# Minibinder variants against a plasmid stabilization system protein

The target was a plasmid stabilization system protein from Planctomycetota.

Target sequence: MWQLSYRPEVEDDLFDAVAWYDDKRLGLGDEFLLEFMAGIQRIRDNPLLFAVATNGLRPCRLKRFSFLIHFDVDGNDILVVALMGGGRDDSGFVHRNG

Starting binder sequence: SRAKVKERKRELFLLMLKVHVQIPAESGDELMEIVLEFLGRAQAIHDSGAPSADAQIDALYEEFEREMERFLERVRAAMQ

Co-folded model of the target and the binder:
């Protein structure tokens, strides 16, 4: 049974993304939130299917949005480290894992 | 008031994430239904432009906290 946790910075990551999409079109932020939670569900179902990237984290790409959930697996623990736009440099969040 | 909405929305997301780690995967849809309902109500209060909007947002967040507590109680009872 996988145990899920979030780095505290993910709250702001999520809020910032939702606000950004709401500025694009009213209601789009809610669609983003649903896609984020669907991504978390895919991770919880089988986190080891996601390959470890060179930064040591596993990326899960959202289906409809150019965002990645970056997470780590240690034993039975899934740690969600960051939620970031797909073109972002990883130097701003890799330190969160460790 | 815009600042109030942003502050409480951040707190709502924090509580949602804290609740999410405590529930089984199959309960996630119900959590999301509750969260989206409260976000819609917060937006409606903000859009009303009422002078009391900040107080209404504070009251809504307190109601959300109680609803999350009740939701967790229901989920825990079902896990027996």
């Amino acid at each position: 049974m996988w145990q899920l946790s979030y780095r505290p910075e993910v709250e702001d990551d999520l809020f910032d993304a939702v606000a950004w999409y709401d500025d694009k079109r009213l209601g789009l932020g809610d669609e983003f939130l649903l896609e984020f939670m669907a991504g978390i569900q895919r991770i919880r179902d089988n986190p080891l299917l996601f390959a470890v990237a060179t930064n040591g984290l596993r990326p899960c790409r959202l289906k409809r949005f150019s965002f990645l959930i970056h997470f780590d697996v240690d034993g039975n623990d899934i740690l969600v480290v960051a939620l970031m736009g797909g073109g972002r440099d990883d130097s701003g969040f890799v330190h969160r894992n460790g | 008031s815009r600042a109030k909405v942003k502050e409480r929305k951040r707190e709502l997301f924090l509580l949602m994430l804290k609740v999410h780690v405590q529930i089984p995967a199959e309960s996630g849809d119900e959590l999301m239904e509750i969260v989206l309902e409260f976000l819609g109500r917060a937006q409606a209060i903000h859009d009303s432009g009422a002078p009391s909007a900040d107080a209404q947002i504070d009251a809504l967040y307190e109601e959300f906290e109680r609803e999350m507590e009740r939701f967790l109680e229901r989920v825990r009872a079902a896990m027996q």

All structures, and every verdict on whether a swap strengthened, weakened or maintained binding, were computed rather than measured.

## Step 1: K9L

K9, on the binder's first helix, lay against target F15 and formed a salt bridge with target D22. The modelled interaction got weaker with leucine, so the starting sequence remained the working design. L9 still touched F15 but could not pair with the aspartate, which probably explains the loss.

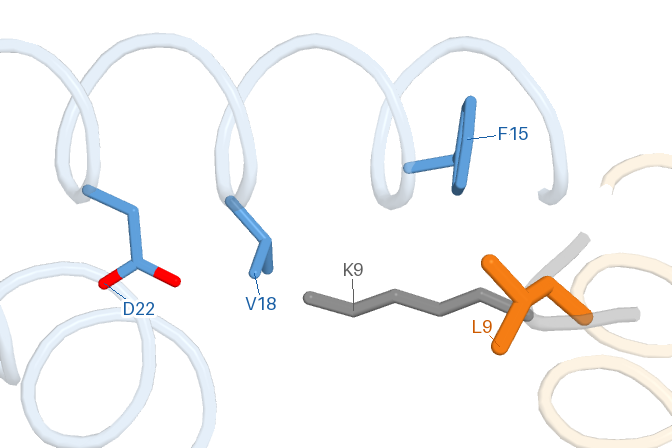
K9L beside target F15, V18 and D22, with the old side chain in gray, the new one in orange and target residues in blue. Throughout, dashed lines are the polar contacts of just the one model drawn; the discussion ignores those that don't recur across predictions.

## Step 2: L36A

On the binder's second helix, L36 rested against target D30 and L34. Alanine was strongly favored by the calculation and entered the working design. A36 kept only the L34 contact. Binder L31 and V35 now reached target M37, and binder M32 reached target A38, while some other contacts with target L33 and M37 disappeared. Removing bulk probably let the helix settle better onto this hydrophobic patch.

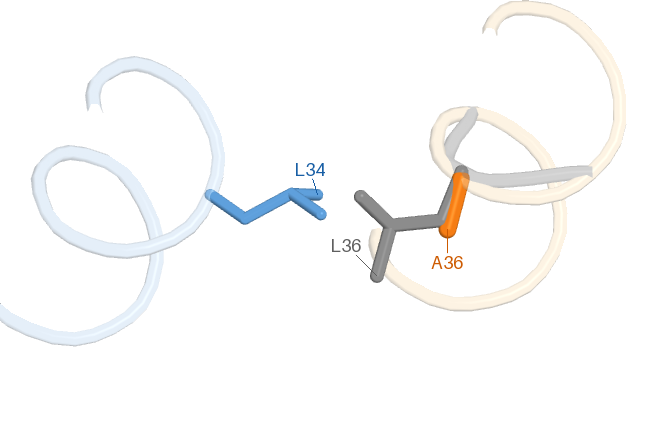
L36A beside target L34, with the old binder laid onto the new pose.

## Step 3: I23L and L39K

The backbone of binder I23, in the loop, hydrogen-bonded to target R44, and L39 on the second helix touched target D30. The modelled interface deteriorated sharply, and both swaps were dropped. L23 kept the backbone bond, while K39 lay against target E31 instead of D30. Binder F13, H20 and A25 lost their packing with target L14, L4 and R44, respectively. The binder seems to have shifted, though either swap could have been responsible.

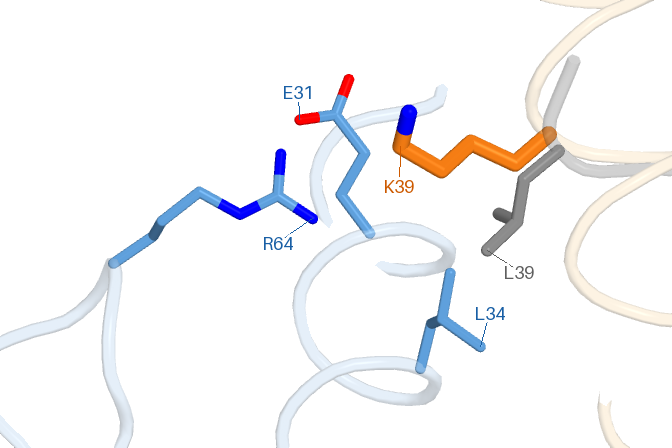
L39K near target E31, L34 and R64, with the old binder laid onto the new pose.

## Step 4: F13I and L14G

On the first helix, binder F13 sat among target L14, F15, V18 and L33, while binder L14 touched target E11. The pair was superior by the score and joined L36A in the working design. I13 kept the same hydrophobic partners, and G14 hardly reached E11. Binder R2 gained a hydrogen bond to the target D22 backbone, and binder K9 and H46 met target V18 and L26, respectively. Smaller side chains may have allowed a closer fit, but neither swap was tested alone.

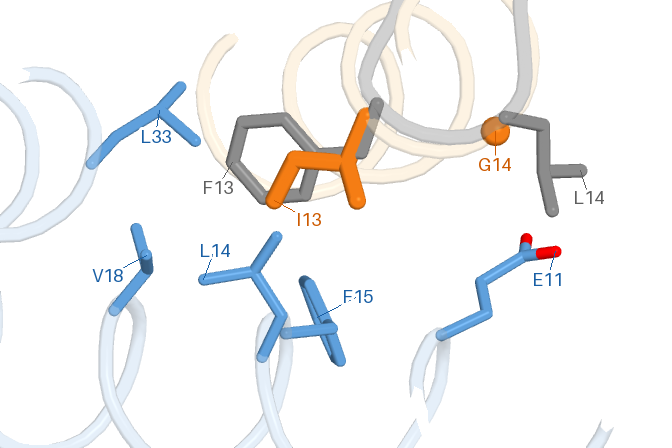
F13I and L14G with target E11, L14, F15, V18 and L33.

## Step 5: H20E and Q43L

Binder H20, late in the first helix, touched target L4 and I40 and hydrogen-bonded to target Y6, with a backbone bond to target R44. Q43 on the second helix contacted target L26. The calculation showed no clear preference, so the working design stood. E20 lost only the R44 bond, and L43 stayed against L26. Preserving most of the contacts was apparently enough.

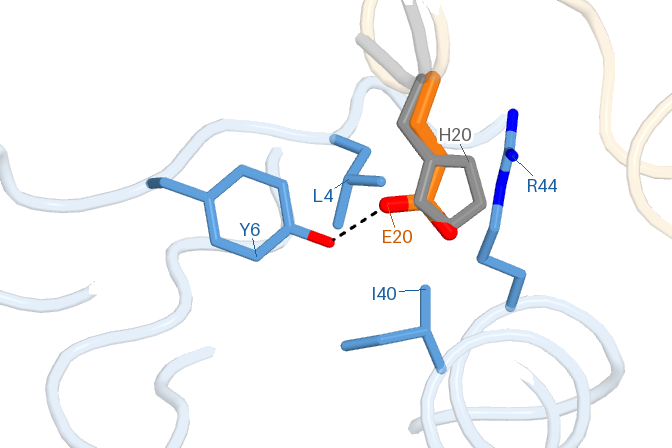
H20E among target L4, Y6, I40 and R44.

## Step 6: V5S

Binder V5, early in the first helix, only grazed target L26. Serine was expected neither to help nor to hurt and was not kept. S5 had no lasting target contact, consistent with a peripheral position, and binder R2 traded its bond to target D22 for a salt bridge with target D23.

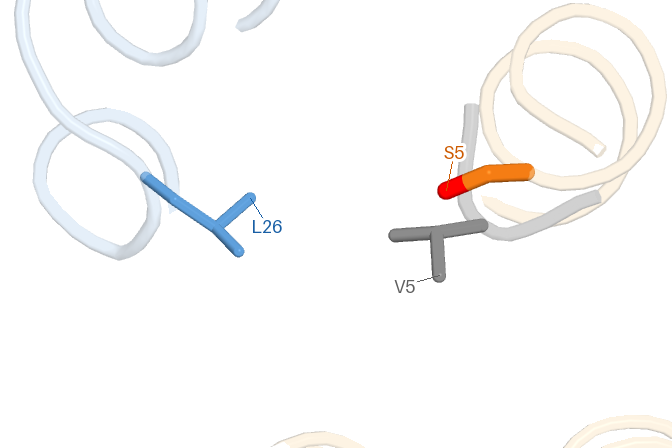
V5S near target L26.

## Step 7: R2E and L12A

In the first helix, binder R2 bonded to the target D22 backbone and touched target L26, while binder L12 brushed target L33. The modelled interaction was about as strong after the swaps, and neither was adopted. Both new residues lacked steady target contacts, suggesting that the old ones had contributed little.

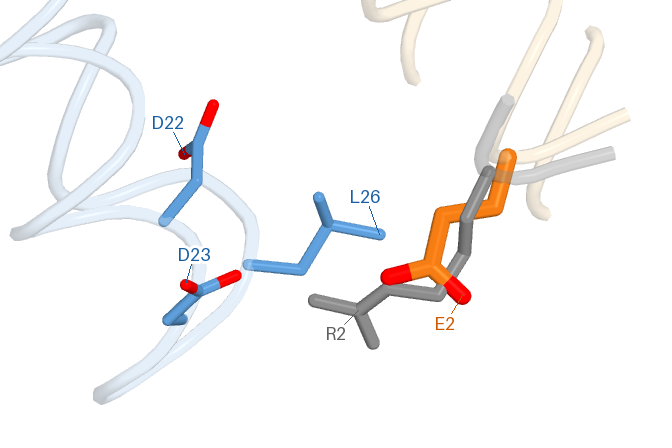
R2E near target D22, D23 and L26.

## Step 8: Q43T

Binder Q43 lay against target L26. Threonine came out level by the score, leaving the working design unchanged. The shorter T43 lost L26 and only skimmed target D30, so the L26 contact was probably dispensable.

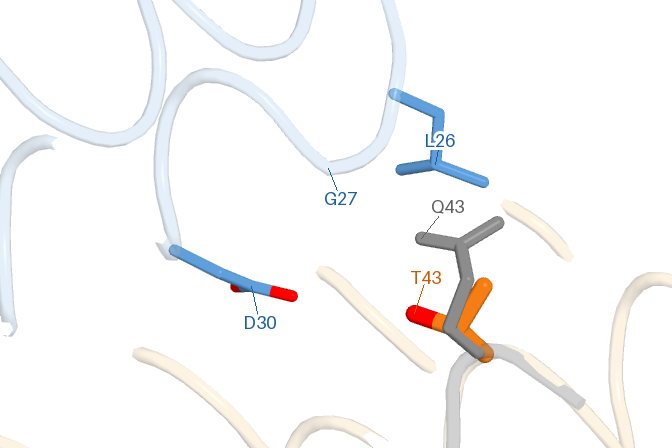
Q43T with target L26, G27 and D30.

## Step 9: R2Q and H46Y

Binder R2 and the second helix's H46 both touched target L26, and R2 also bonded to target D22. The modelled interface neither improved nor deteriorated, and the pair was set aside. Y46 kept the L26 contact, plausibly because one ring could stand in for another. Q2 made no stable contact, again suggesting that the arginine was optional.

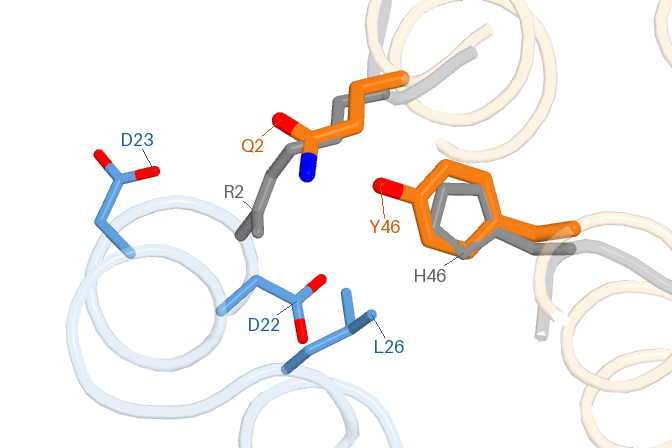
R2Q and H46Y near target D22, D23 and L26.

## Step 10: R10E and D29Y

Binder R10, on the first helix, formed a salt bridge with target D12 and leaned on target F15. D29, on the second helix, scarcely met target Q41. Predicted binding stayed about the same, as did the working design. E10 retained F15 but put a negative charge near D12, while Y29 lay against Q41 and hydrogen-bonded to target D45. A gain may have offset a loss, or both may have mattered little.

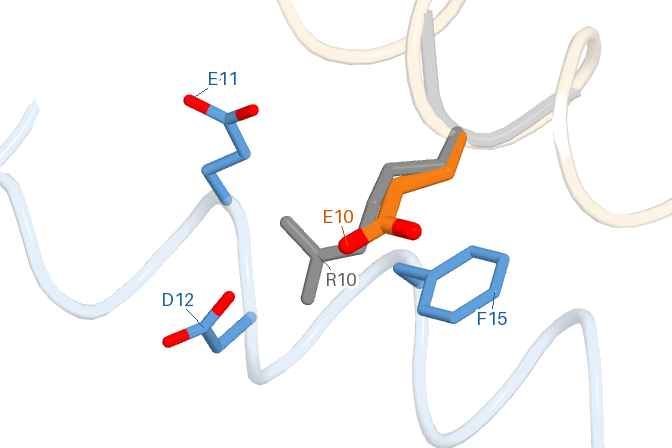
R10E beside target E11, D12 and F15.

## Step 11: I23R

Binder I23 met the target through its backbone bond to R44. Arginine was expected to hurt greatly and was rejected. R23 kept that bond and added one to target Q41, but brought a positive charge close to R44, and binder H20 and V21 lost touch with target L4. Repulsion is a plausible contributor. Since the variant containing I23L also fared poorly, isoleucine's shape may matter to the loop too.

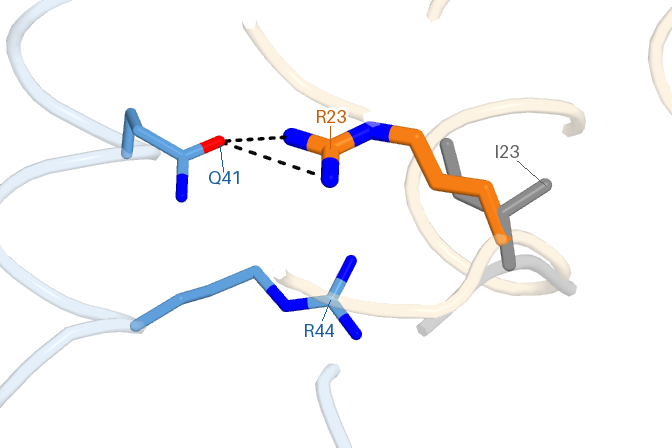
I23R beside target Q41 and R44.

## Step 12: H20F and V35K

Binder H20 hydrogen-bonded to target Y6 beside target L4 and I40, and V35 on the second helix touched target M37. The calculation heavily disfavored the pair, which was discarded. F20 contacted I40 and M37 but lost L4 and the Y6 bond. K35 formed a salt bridge with target D30 and lay along target L33, L34 and M37. The cost could have come from the missing hydrogen bond, from lysine crowding a hydrophobic patch, or from both.

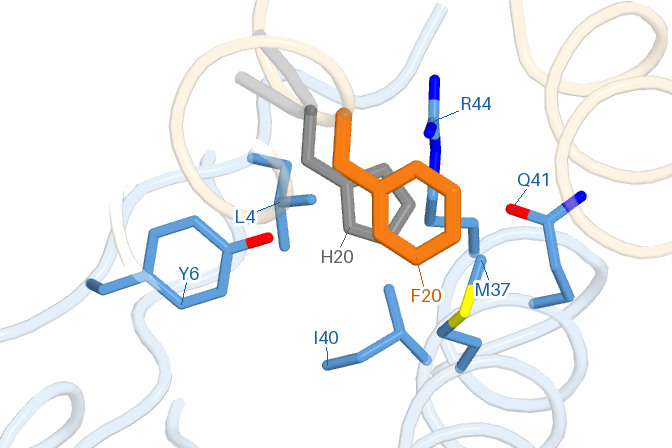
H20F among target L4, Y6, M37, I40 and R44.

## Step 13: L12Y and G14H

Binder L12 and G14 made only glancing contact with target L33 and E11, respectively. The modelled interaction held steady, and the swaps went no further. Y12 found no steady partner, while H14 touched and hydrogen-bonded to E11. Position 14 therefore did not seem to require glycine.

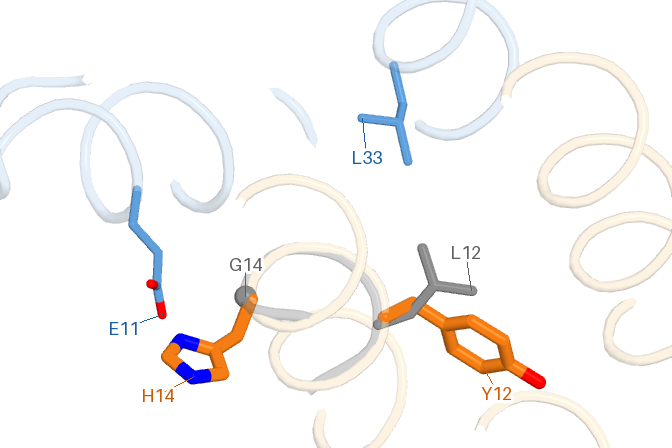
G14H and L12Y with target E11 and L33.

## Step 14: L17W and M32Y

Binder L17, on the first helix, nestled against target Y6, E11 and F36, and M32 on the second covered target M37 and A38. This variant was inferior by the score and was not carried forward. W17 additionally reached target V10, I40 and V80, and Y32 exchanged A38 for target L34. Binder H20, however, lost its bond to Y6. The larger rings may have displaced that bond, although their separate effects are unknown.

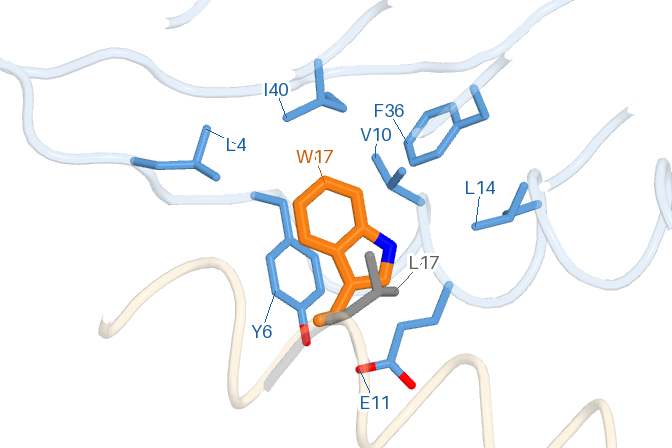
L17W among target Y6, V10, E11, F36 and I40.

## Step 15: H20Q and D29H

Binder H20 bonded to target Y6 and R44, while binder D29 lay at the fringe of target Q41. The calculation was indifferent to these swaps, so the working design stayed. Q20 preserved those bonds and the contact with target L4, though it lost target I40, and H29 remained marginal. Glutamine's amide probably filled histidine's polar role.

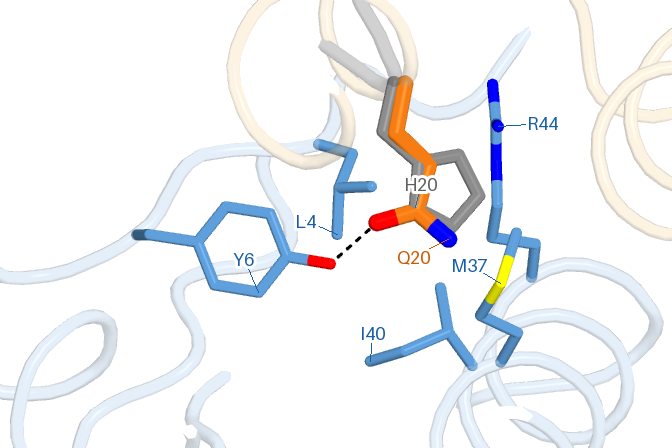
H20Q with target L4, Y6, I40 and R44.

## Step 16: H20Q and Q43L

Here the swap at binder H20, the partner of target Y6, accompanied one at binder Q43, which touched target L26. No real change in binding was predicted, and neither was retained. Q20 again bonded to Y6 and L43 still met L26, so both seemed to do much the same job as the originals.

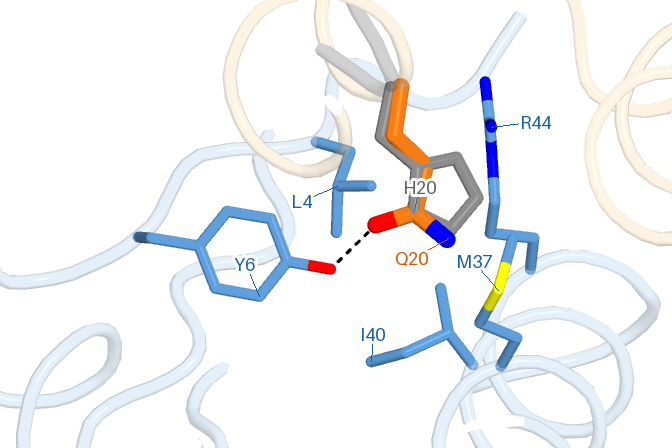
H20Q near target L4, Y6, M37, I40 and R44.

## Step 17: H20Q and M32K

Binder H20 engaged target Y6, and binder M32 lay over target M37 and A38. The result was comparable by the score and did not replace the working design. Q20 held the Y6 bond, while K32 kept methionine's partners and added target L34. Lysine's long hydrocarbon stem may have mimicked methionine.

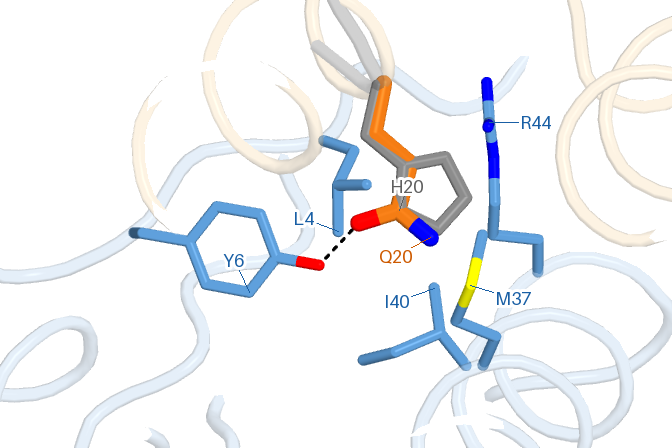
H20Q alongside target L4, Y6, M37, I40 and R44.

## Step 18: R8F and H20N

Binder R8, on the first helix, had no persistent target contact, whereas binder H20 touched target L4 and I40 and bonded to target Y6 and R44. The modelled interface was about as good with the swaps, which were left out. F8 also lacked a steady partner. N20 lost the L4 and I40 packing but hydrogen-bonded to Y6 and R44, suggesting that polar bonding mattered more than bulk here.

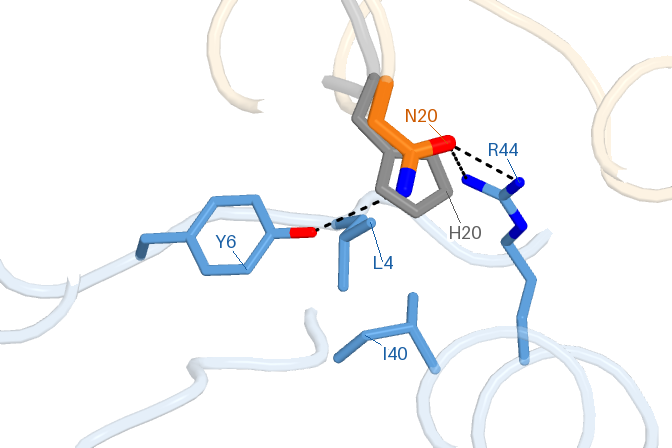
H20N with target L4, Y6, I40 and R44.

## The resulting design

The best design overall carried L36A, F13I and L14G, and the calculation favored it over the start by a wide margin.

Final binder sequence: SRAKVKERKRELIGLMLKVHVQIPAESGDELMEIVAEFLGRAQAIHDSGAPSADAQIDALYEEFEREMERFLERVRAAMQ

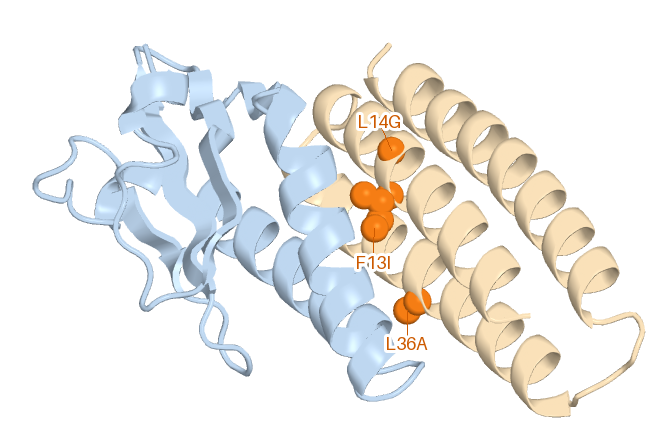
The final complex, with the target in pale blue, the binder in pale orange and side chains that differ from the start as orange spheres.

## What this target wants from a binder

On the binder's first helix, the predictions favored medium-sized hydrophobic side chains: I13 against target L14, F15, V18 and L33, and L17 against target Y6 and F36. Binder position 9 did better with lysine, which paired with target D22, than with leucine. Position 20 suited a polar residue able to hydrogen-bond to target Y6, with histidine, glutamine, glutamate and asparagine all appearing in comparable variants.

On the second helix, the largest predicted gain came from a small residue at position 36, with binder L31, M32 and V35 gathered around target M37. The loop did best with I23, its backbone bonded to target R44. Binder positions 2, 5, 8, 12, 43 and 46 tolerated the swaps tried.

The predictions argued against leucine at binder position 36 and arginine at 23. Less certainly, because the swaps came in pairs, they disfavored lysine at 35 or 39, leucine at 23, and large aromatic replacements at 17, 20 or 32, even where these added contacts.